The FeoA-like domain of a bacterial ferrous iron transporter protein poses a mixed chemical problem. The site offers a strand edge with backbone groups available for hydrogen bonding, and around it hydrophobic side chains lie among arginines and a lysine. A binder has to cover this surface while paying for any polar group it takes out of water.

The target sequence is: MVPLEFLRAGEWAEVEQVVGDGDWVHRMAELGLRTGCKLQMLRPGSPCMLAVGATKLCLRCDDCGQVLVRPVSDRVRM

The starting design is an 86-residue minibinder: SKENIIVFRLKKGKSAEELEVERASVSPEIVQKYREIMIEILEVNGPEIEALPGGEFVIVDGDVKYTRVRVEMENGDLVLRLKVRQ

Predicted starting complex, target first:
Amino acid sequence: MVPLEFLRAGEWAEVEQVVGDGDWVHRMAELGLRTGCKLQMLRPGSPCMLAVGATKLCLRCDDCGQVLVRPVSDRVRM
Amino acid sequence: SKENIIVFRLKKGKSAEELEVERASVSPEIVQKYREIMIEILEVNGPEIEALPGGEFVIVDGDVKYTRVRVEMENGDLVLRLKVRQ
């Protein structure tokens, strides 16, 4: 698993773990960034643009927490 | 409850640093903070935002909390409507 910022544009990934302050972790989960959820990196960088379900997020990865993901660059998606 | 809003306009053909404040119901200090953040977002993520008219995205930044941004296209201009928390 890798930090979210390691994803390339267009890559899909599954959230493995959200690590940070409890409030921050809770807020990320409300936006769909929680263990087992899928996301797509739309534009890497800081800030980056993500698709999480039907929501688009513009996220700056700061020292408030970290999102760890498992890349799922499989052509067969369910 | 009182709605806190900012409306930014990026006129057709203009760079992100030429982002205009069309309407605001919050202090100039808050407007400037959001403007600087929005310029940075447009510089890095412009193509993705320009593909969003009719939709929205959420800014997730420790300084401005969860800010929902509705994206519209008006006469070739990109219009960004922010609902500001607090």

All structures and outcomes here are computed, so experiments might tell a different story. The binder pairs its third strand with the target strand running from Lys56 to Arg60, and lays its first helix over target Arg43, Pro47 and Met49. A loop after the binder's strand faces the target helix carrying Arg27 and Leu31. Changes are always to the binder, and the residues they touch are the target's. Each candidate is built on and compared with the incumbent, the best design so far.

The first candidate is Tyr66Glu, in the loop, where the tyrosine rests against target Arg27 and Leu31. This variant is predicted to bind more tightly than the start and becomes the incumbent. Glu66 gives up Leu31 but forms a salt bridge with Arg27, and binder Val60 picks up target Trp24. Pairing the arginine's charge is probably worth more than the ring's packing.

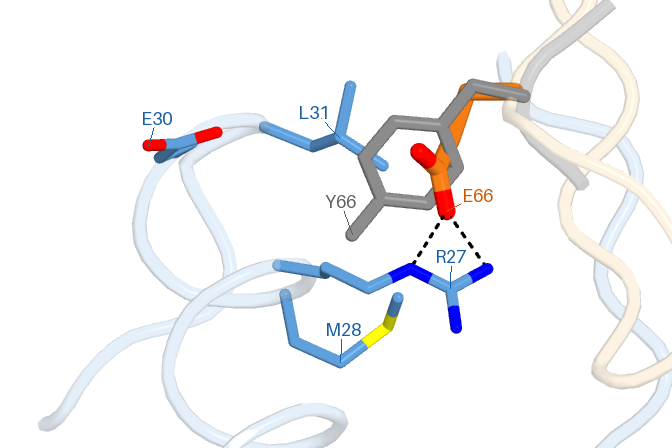
Tyr66Glu, with the old side chain gray, the new one orange, and target Arg27, Met28, Glu30 and Leu31 blue. In every panel, a dashed line is a polar contact in that particular model; the text goes by what most predictions agree on, which may be fewer bonds.

Asn45Trp replaces a helix residue that touches target Arg43 and Met49 and hydrogen bonds to the Pro47 backbone. The change pushes predicted binding downward. The indole spreads across Arg43, Pro47, Cys48, Met49 and Cys58, but the hydrogen bond goes, and binder Ile41 and Ile49 lose target Pro47 and Met49, respectively. The large ring may be propping its neighbors off the surface.

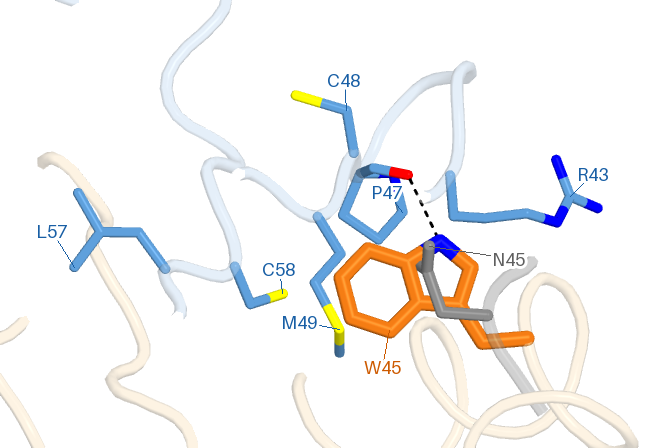
Asn45Trp beside target Arg43, Pro47, Met49 and Cys58.

Asn45Trp+Val58Glu adds a change in the strand, where the valine touches target Leu57 and makes backbone hydrogen bonds with Lys56 and Cys58. The binder is computed to be far looser than the incumbent. No reliable complex emerges, so there are no contacts to read, though a carboxylate beside Leu57 plausibly compounds the tryptophan's cost.

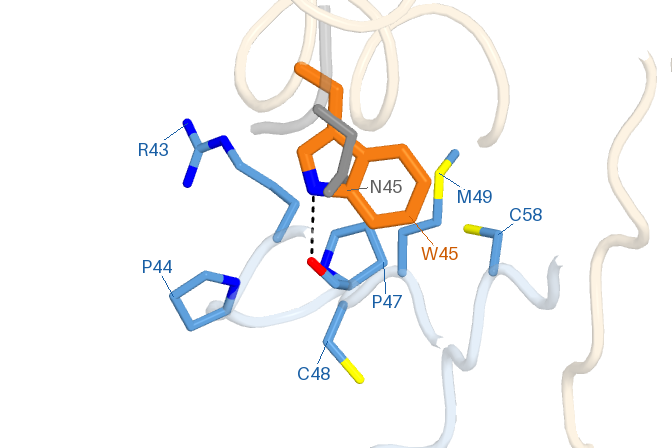
Asn45Trp with target Arg43, Pro44, Pro47 and Met49.

Asn45Phe+Phe57Ile changes the same asparagine along with the strand phenylalanine that covers target Met49, Lys56 and Cys58. The predicted grip is greatly loosened. The binder cannot be placed with confidence, and either the added helix bulk or the lost strand ring could be responsible.

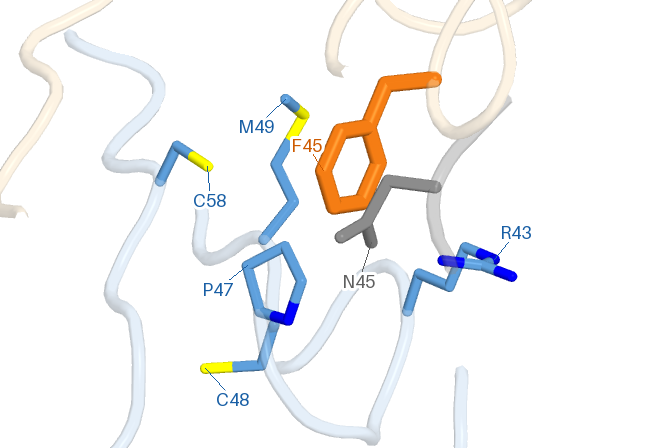
Asn45Phe near target Arg43, Pro47, Met49 and Cys58.

Val60Thr+Glu66Asp alters the strand valine nestled among target Trp24, Met28, Leu31, Leu57 and Leu59, and shortens the acid paired with Arg27. The pair is expected to make a much looser binder. There is no trustworthy bound structure, but a hydroxyl may suit that hydrophobic pocket poorly, and aspartate may fall short of the arginine.

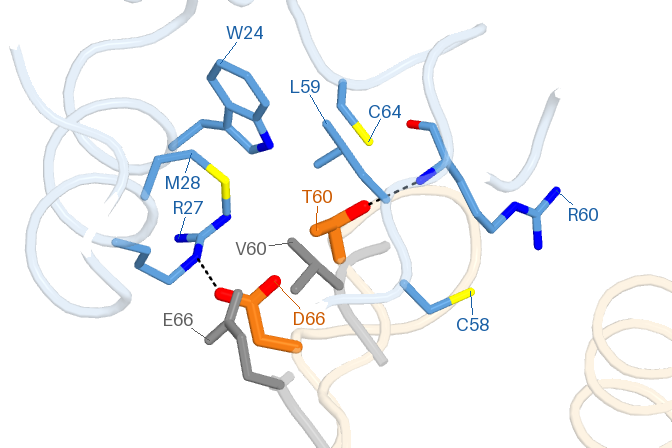
Val60Thr+Glu66Asp with target Trp24, Arg27, Met28 and Leu59.

Val44Trp+Asn45Glu replaces adjacent helix residues. The valine touches target Pro47 and makes a backbone hydrogen bond to Arg43, while the asparagine bonds to the Pro47 backbone. In the modelled complex, this variant binds less favorably than the incumbent. Trp44 covers Arg43, Pro47, Cys48 and Met49, but Glu45 finds no stable partner, and binder Ile41 and Val60 lose some packing. The binder seems to shift at the expense of existing contacts.

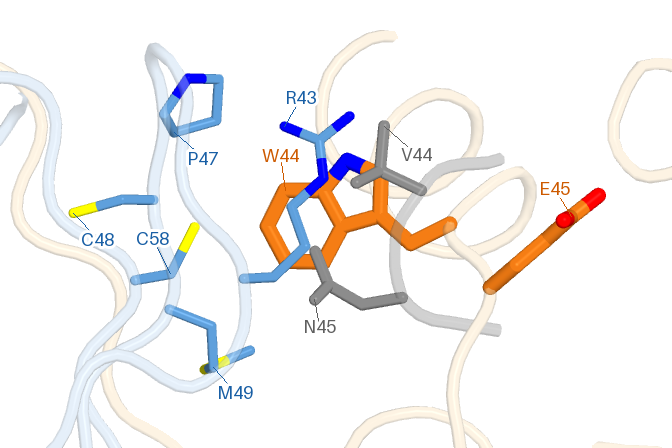
Val44Trp+Asn45Glu, with the old binder overlaid on the new pose, near target Arg43, Pro47 and Met49.

Glu40Ser+Asn45Phe+Leu52Ile changes the helix at its salt bridge to target Arg60, its hydrogen bond to Pro47 and its contact with Lys56. The variant is predicted to bind less tightly. Ser40 hydrogen bonds to Arg60, Ile52 keeps Lys56, and Phe45 spreads much as tryptophan does, with binder Ile49 again losing target Met49. That resemblance points to the ring, though it is not tested alone.

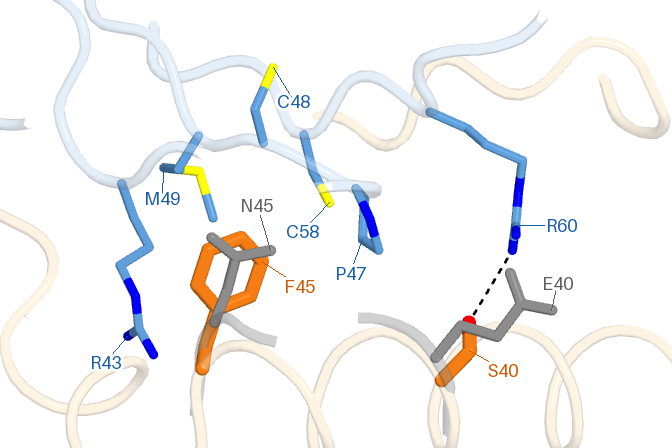
Glu40Ser+Asn45Phe with target Arg43, Pro47, Met49 and Arg60.

Val44Lys+Asn45Leu returns to the helix pair lying over target Arg43, Pro47 and Met49. It pushes predicted binding upward, and both changes join Glu66 in the incumbent. Lys44 lies against Pro47 and Leu45 covers Arg43, Pro47 and Met49, although both old hydrogen bonds go. Leucine may offer a hydrophobic surface of suitable size, but the credit belongs to the pair. Binder Ile49 loses target Met49 here too, so that loss alone cannot explain the aromatic results.

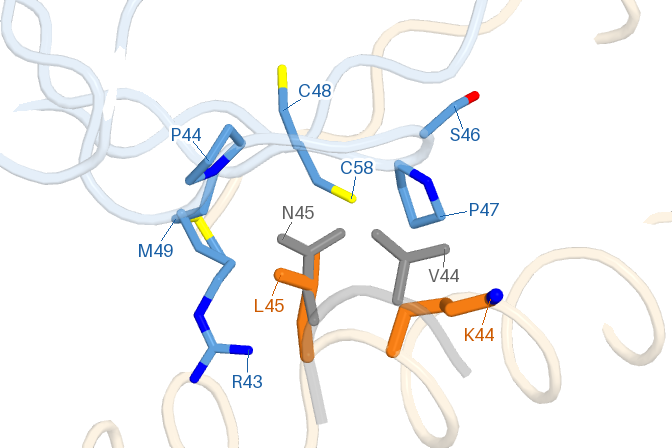
Val44Lys+Asn45Leu beside target Arg43, Ser46, Pro47 and Met49.

Glu40Gly+Leu52Ile removes the acid that touches target Pro47 and pairs with Arg60, and reshapes the contact with Lys56. Computed binding is on par with the incumbent, which stays. Gly40 only grazes Pro47, Ile52 keeps Lys56, and other packing on Arg60 thins. This salt bridge appears dispensable, perhaps because water competes for it.

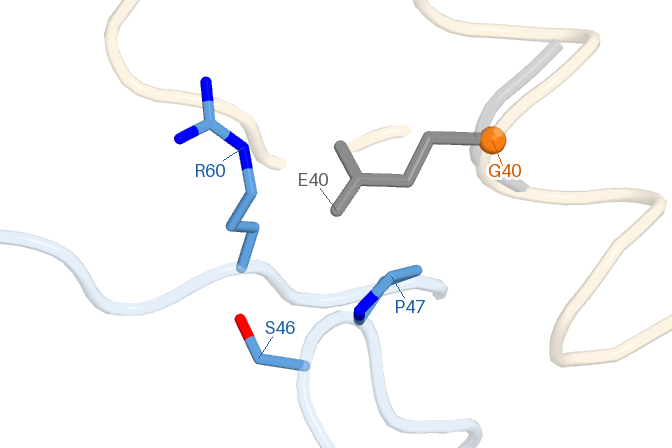
Glu40Gly near target Ser46, Pro47 and Arg60.

Glu66Tyr restores the original loop residue where the glutamate now pairs with target Arg27 and touches Met28 and Leu31. The modelled grip is loosened. Tyrosine lies against Arg27 and Leu31 without a salt bridge, supporting the idea that charge matters here.

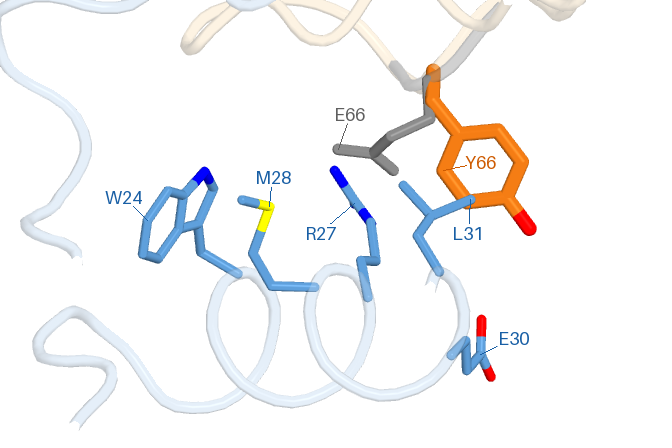
Glu66Tyr with target Trp24, Arg27, Met28 and Leu31.

Ile37Arg+Lys44Phe+Val60Ile changes helix residues touching target Arg60 and Pro47, plus the valine against Trp24, Met28 and Leu59. Together they are expected to make a far looser binder. No dependable arrangement is found. Repulsion from Arg60 and crowding of the valine's pocket are both plausible causes.

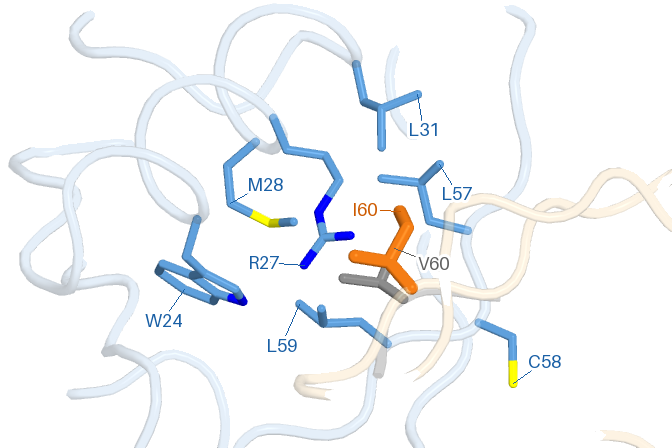
Val60Ile among target Trp24, Met28, Leu31 and Leu59.

Val60Tyr changes only that valine, which also pairs its backbone with target Cys58 and Arg60. In the modelled complex, it binds far less favorably. The backbone bonds survive and the ring touches Trp24, Arg27, Met28, Leu31 and Leu59, while binder Ile37 loses target Arg60. These contacts hardly explain so large a drop; strain or a buried hydroxyl might.

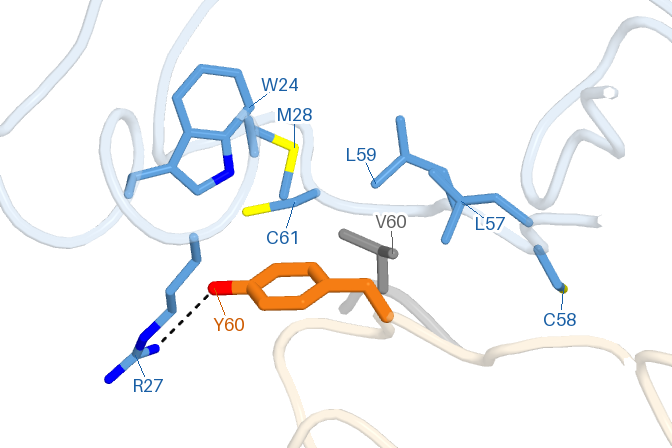
Val60Tyr among target Trp24, Arg27, Met28 and Leu59.

Glu40Asp+Val58Ile+Gly62Pro shortens the acid paired with target Arg60, enlarges the strand residue on Leu57, and replaces a loop glycine that just brushes Cys61 and Cys64. This variant is predicted to bind more tightly, and all three changes carry forward. Asp40 keeps the salt bridge, Ile58 extends to Leu31 and Thr55, and Pro62 rests on Cys61. Binder Val64 also gains a backbone hydrogen bond to target Arg27. Fuller packing and a stiffer loop may both contribute.

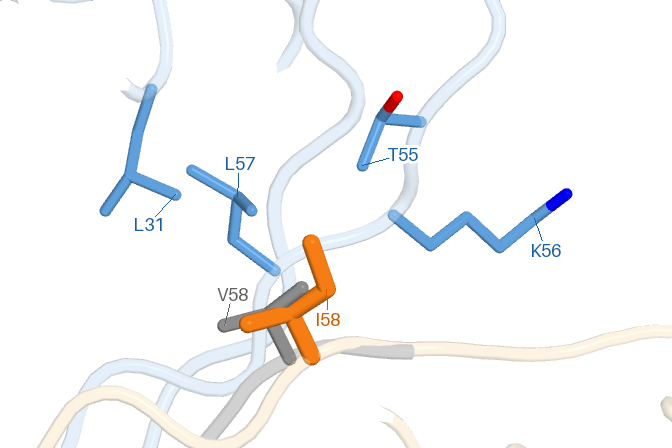
Val58Ile beside target Leu31, Thr55, Lys56 and Leu57.

Val7Thr+Ile59Tyr changes a first-strand residue with no lasting target contact and a third-strand residue that skims target Cys58. Predicted binding goes essentially nowhere, and the incumbent stays. Thr7 remains uninvolved, while Tyr59 meets Cys58 and hydrogen bonds to Arg60. That gain may be offset as binder Ile37 and Asp40 lose packing on the arginine and binder Lys44 brings a like charge near it.

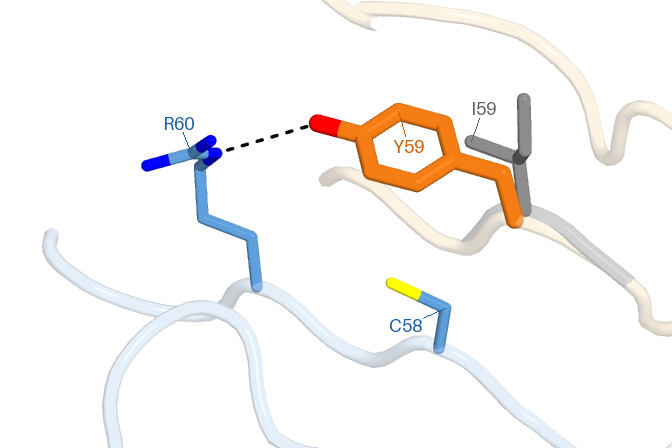
Ile59Tyr with target Cys58 and Arg60.

Ile37Val+Glu48Ala+Glu66His trims a helix contact with target Arg60 and removes the acids paired with Arg43 and Arg27. The binder is computed to be looser. Val37 and Ala48 still touch their arginines, and His66 contacts Arg27 and Leu31, hydrogen bonding to the Arg27 backbone. The lost salt bridges are the likely cost, in unknown proportion.

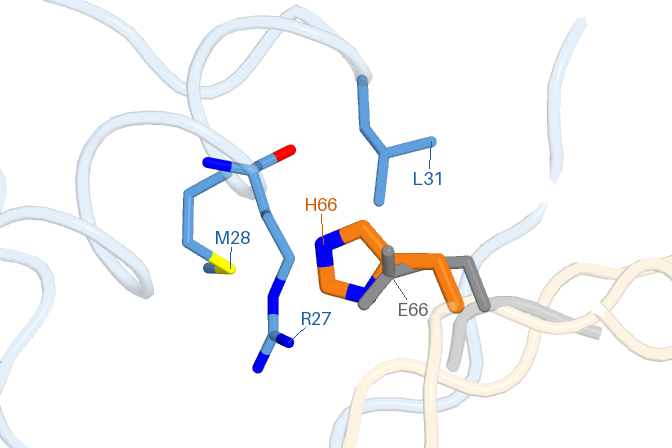
Glu66His near target Arg27, Met28 and Leu31.

Leu45Met+Phe57Asp changes the leucine on target Arg43, Pro47, Cys48 and Met49, and the ring on Met49, Lys56 and Cys58. The predicted grip is sharply loosened. Met45 keeps most of the leucine's contacts, but Asp57 scarcely reaches Lys56, and binder Ile58 loses its backbone bond to that lysine. Losing the ring probably frays the strand pairing, despite a new salt bridge from binder Glu56 to target Lys56.

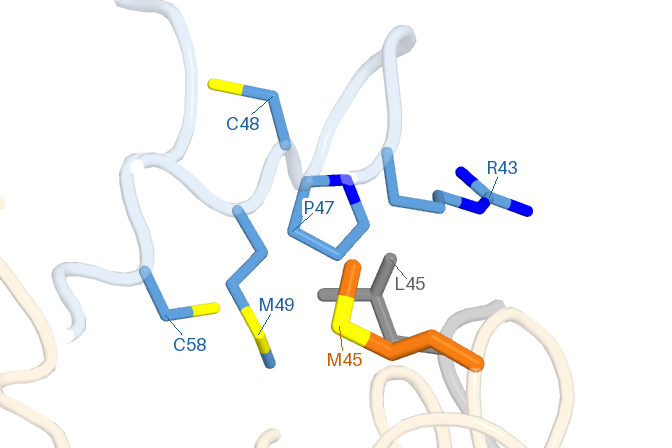
Leu45Met beside target Arg43, Pro47, Cys48 and Met49.

Glu66Leu puts a hydrophobic side chain where the acid pairs with target Arg27 and touches Leu31. It is expected to make a looser binder. Leu66 keeps only Leu31, again suggesting that packing cannot replace the charge pair.

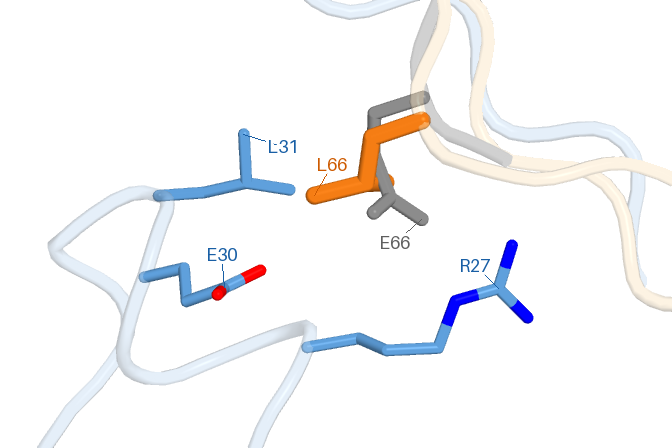
Glu66Leu with target Arg27, Glu30 and Leu31.

Ile37Lys+Ile41Val+Glu66Tyr changes both helix isoleucines on target Arg60, the second of which also touches Cys58, along with the acid at Arg27. In the modelled complex, this variant binds far less favorably. Lys37 places a positive charge near Arg60, Val41 keeps only Cys58, and Tyr66 keeps only Leu31. Repulsion and thinner packing probably add to the tyrosine's cost.

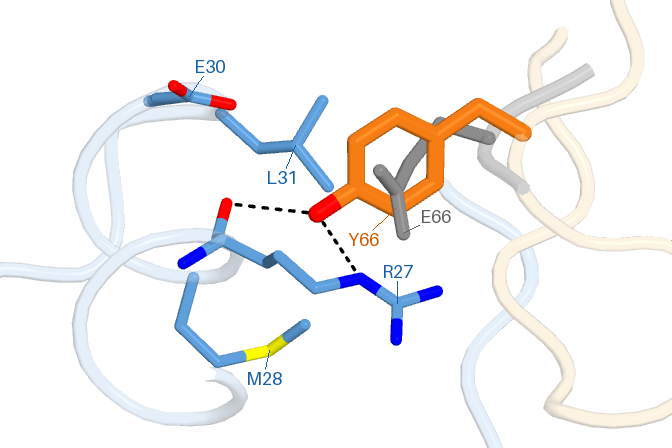
Glu66Tyr near target Arg27, Met28, Glu30 and Leu31.

The best design overall is Glu40Asp+Val44Lys+Asn45Leu+Val58Ile+Gly62Pro+Tyr66Glu. It has a confidently modelled interface and is predicted to bind far better than the start.

Its sequence is: SKENIIVFRLKKGKSAEELEVERASVSPEIVQKYREIMIDILEKLGPEIEALPGGEFIIVDPDVKETRVRVEMENGDLVLRLKVRQ

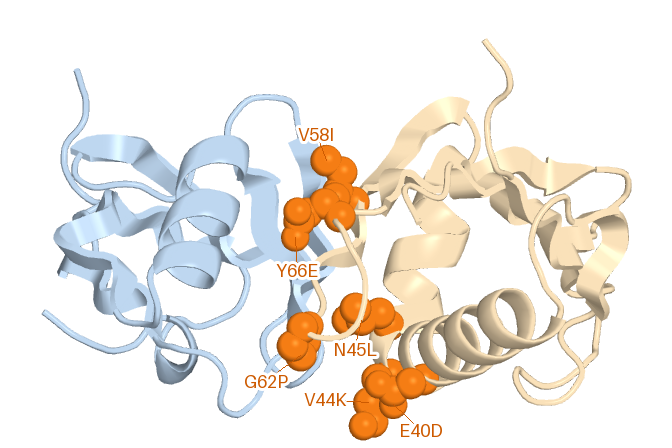
The final complex, with the target pale blue, the binder pale orange, and side chains that differ from the start as orange spheres.

The predictions favor a binder strand whose backbone pairs with target Lys56, Cys58 and Arg60 and whose hydrophobic side chains fit closely. That means phenylalanine at binder position 57 over target Met49, isoleucine at 58 reaching Leu31, and a compact valine at 60 in the pocket by Trp24 and Leu59. In the loop, the clearest preference is glutamate at 66 facing target Arg27. Along the helix, they favor isoleucines at 37 and 41 against target Arg60 and leucine at 45 over Pro47 and Met49, with binder Glu48 retained opposite target Arg43. Binder Asp40, Lys44, Leu45, Ile58 and Pro62 are supported only in combination, and the acid at 40 appears optional.

The predictions disfavor tryptophan at binder position 45, tyrosine at 60, and tyrosine or leucine at 66. Less directly, from combined changes, they also argue against phenylalanine at 45, acids at 45, 57 or 58, even modest substitutes for the valine at 60, and a positive charge at 37 beside target Arg60.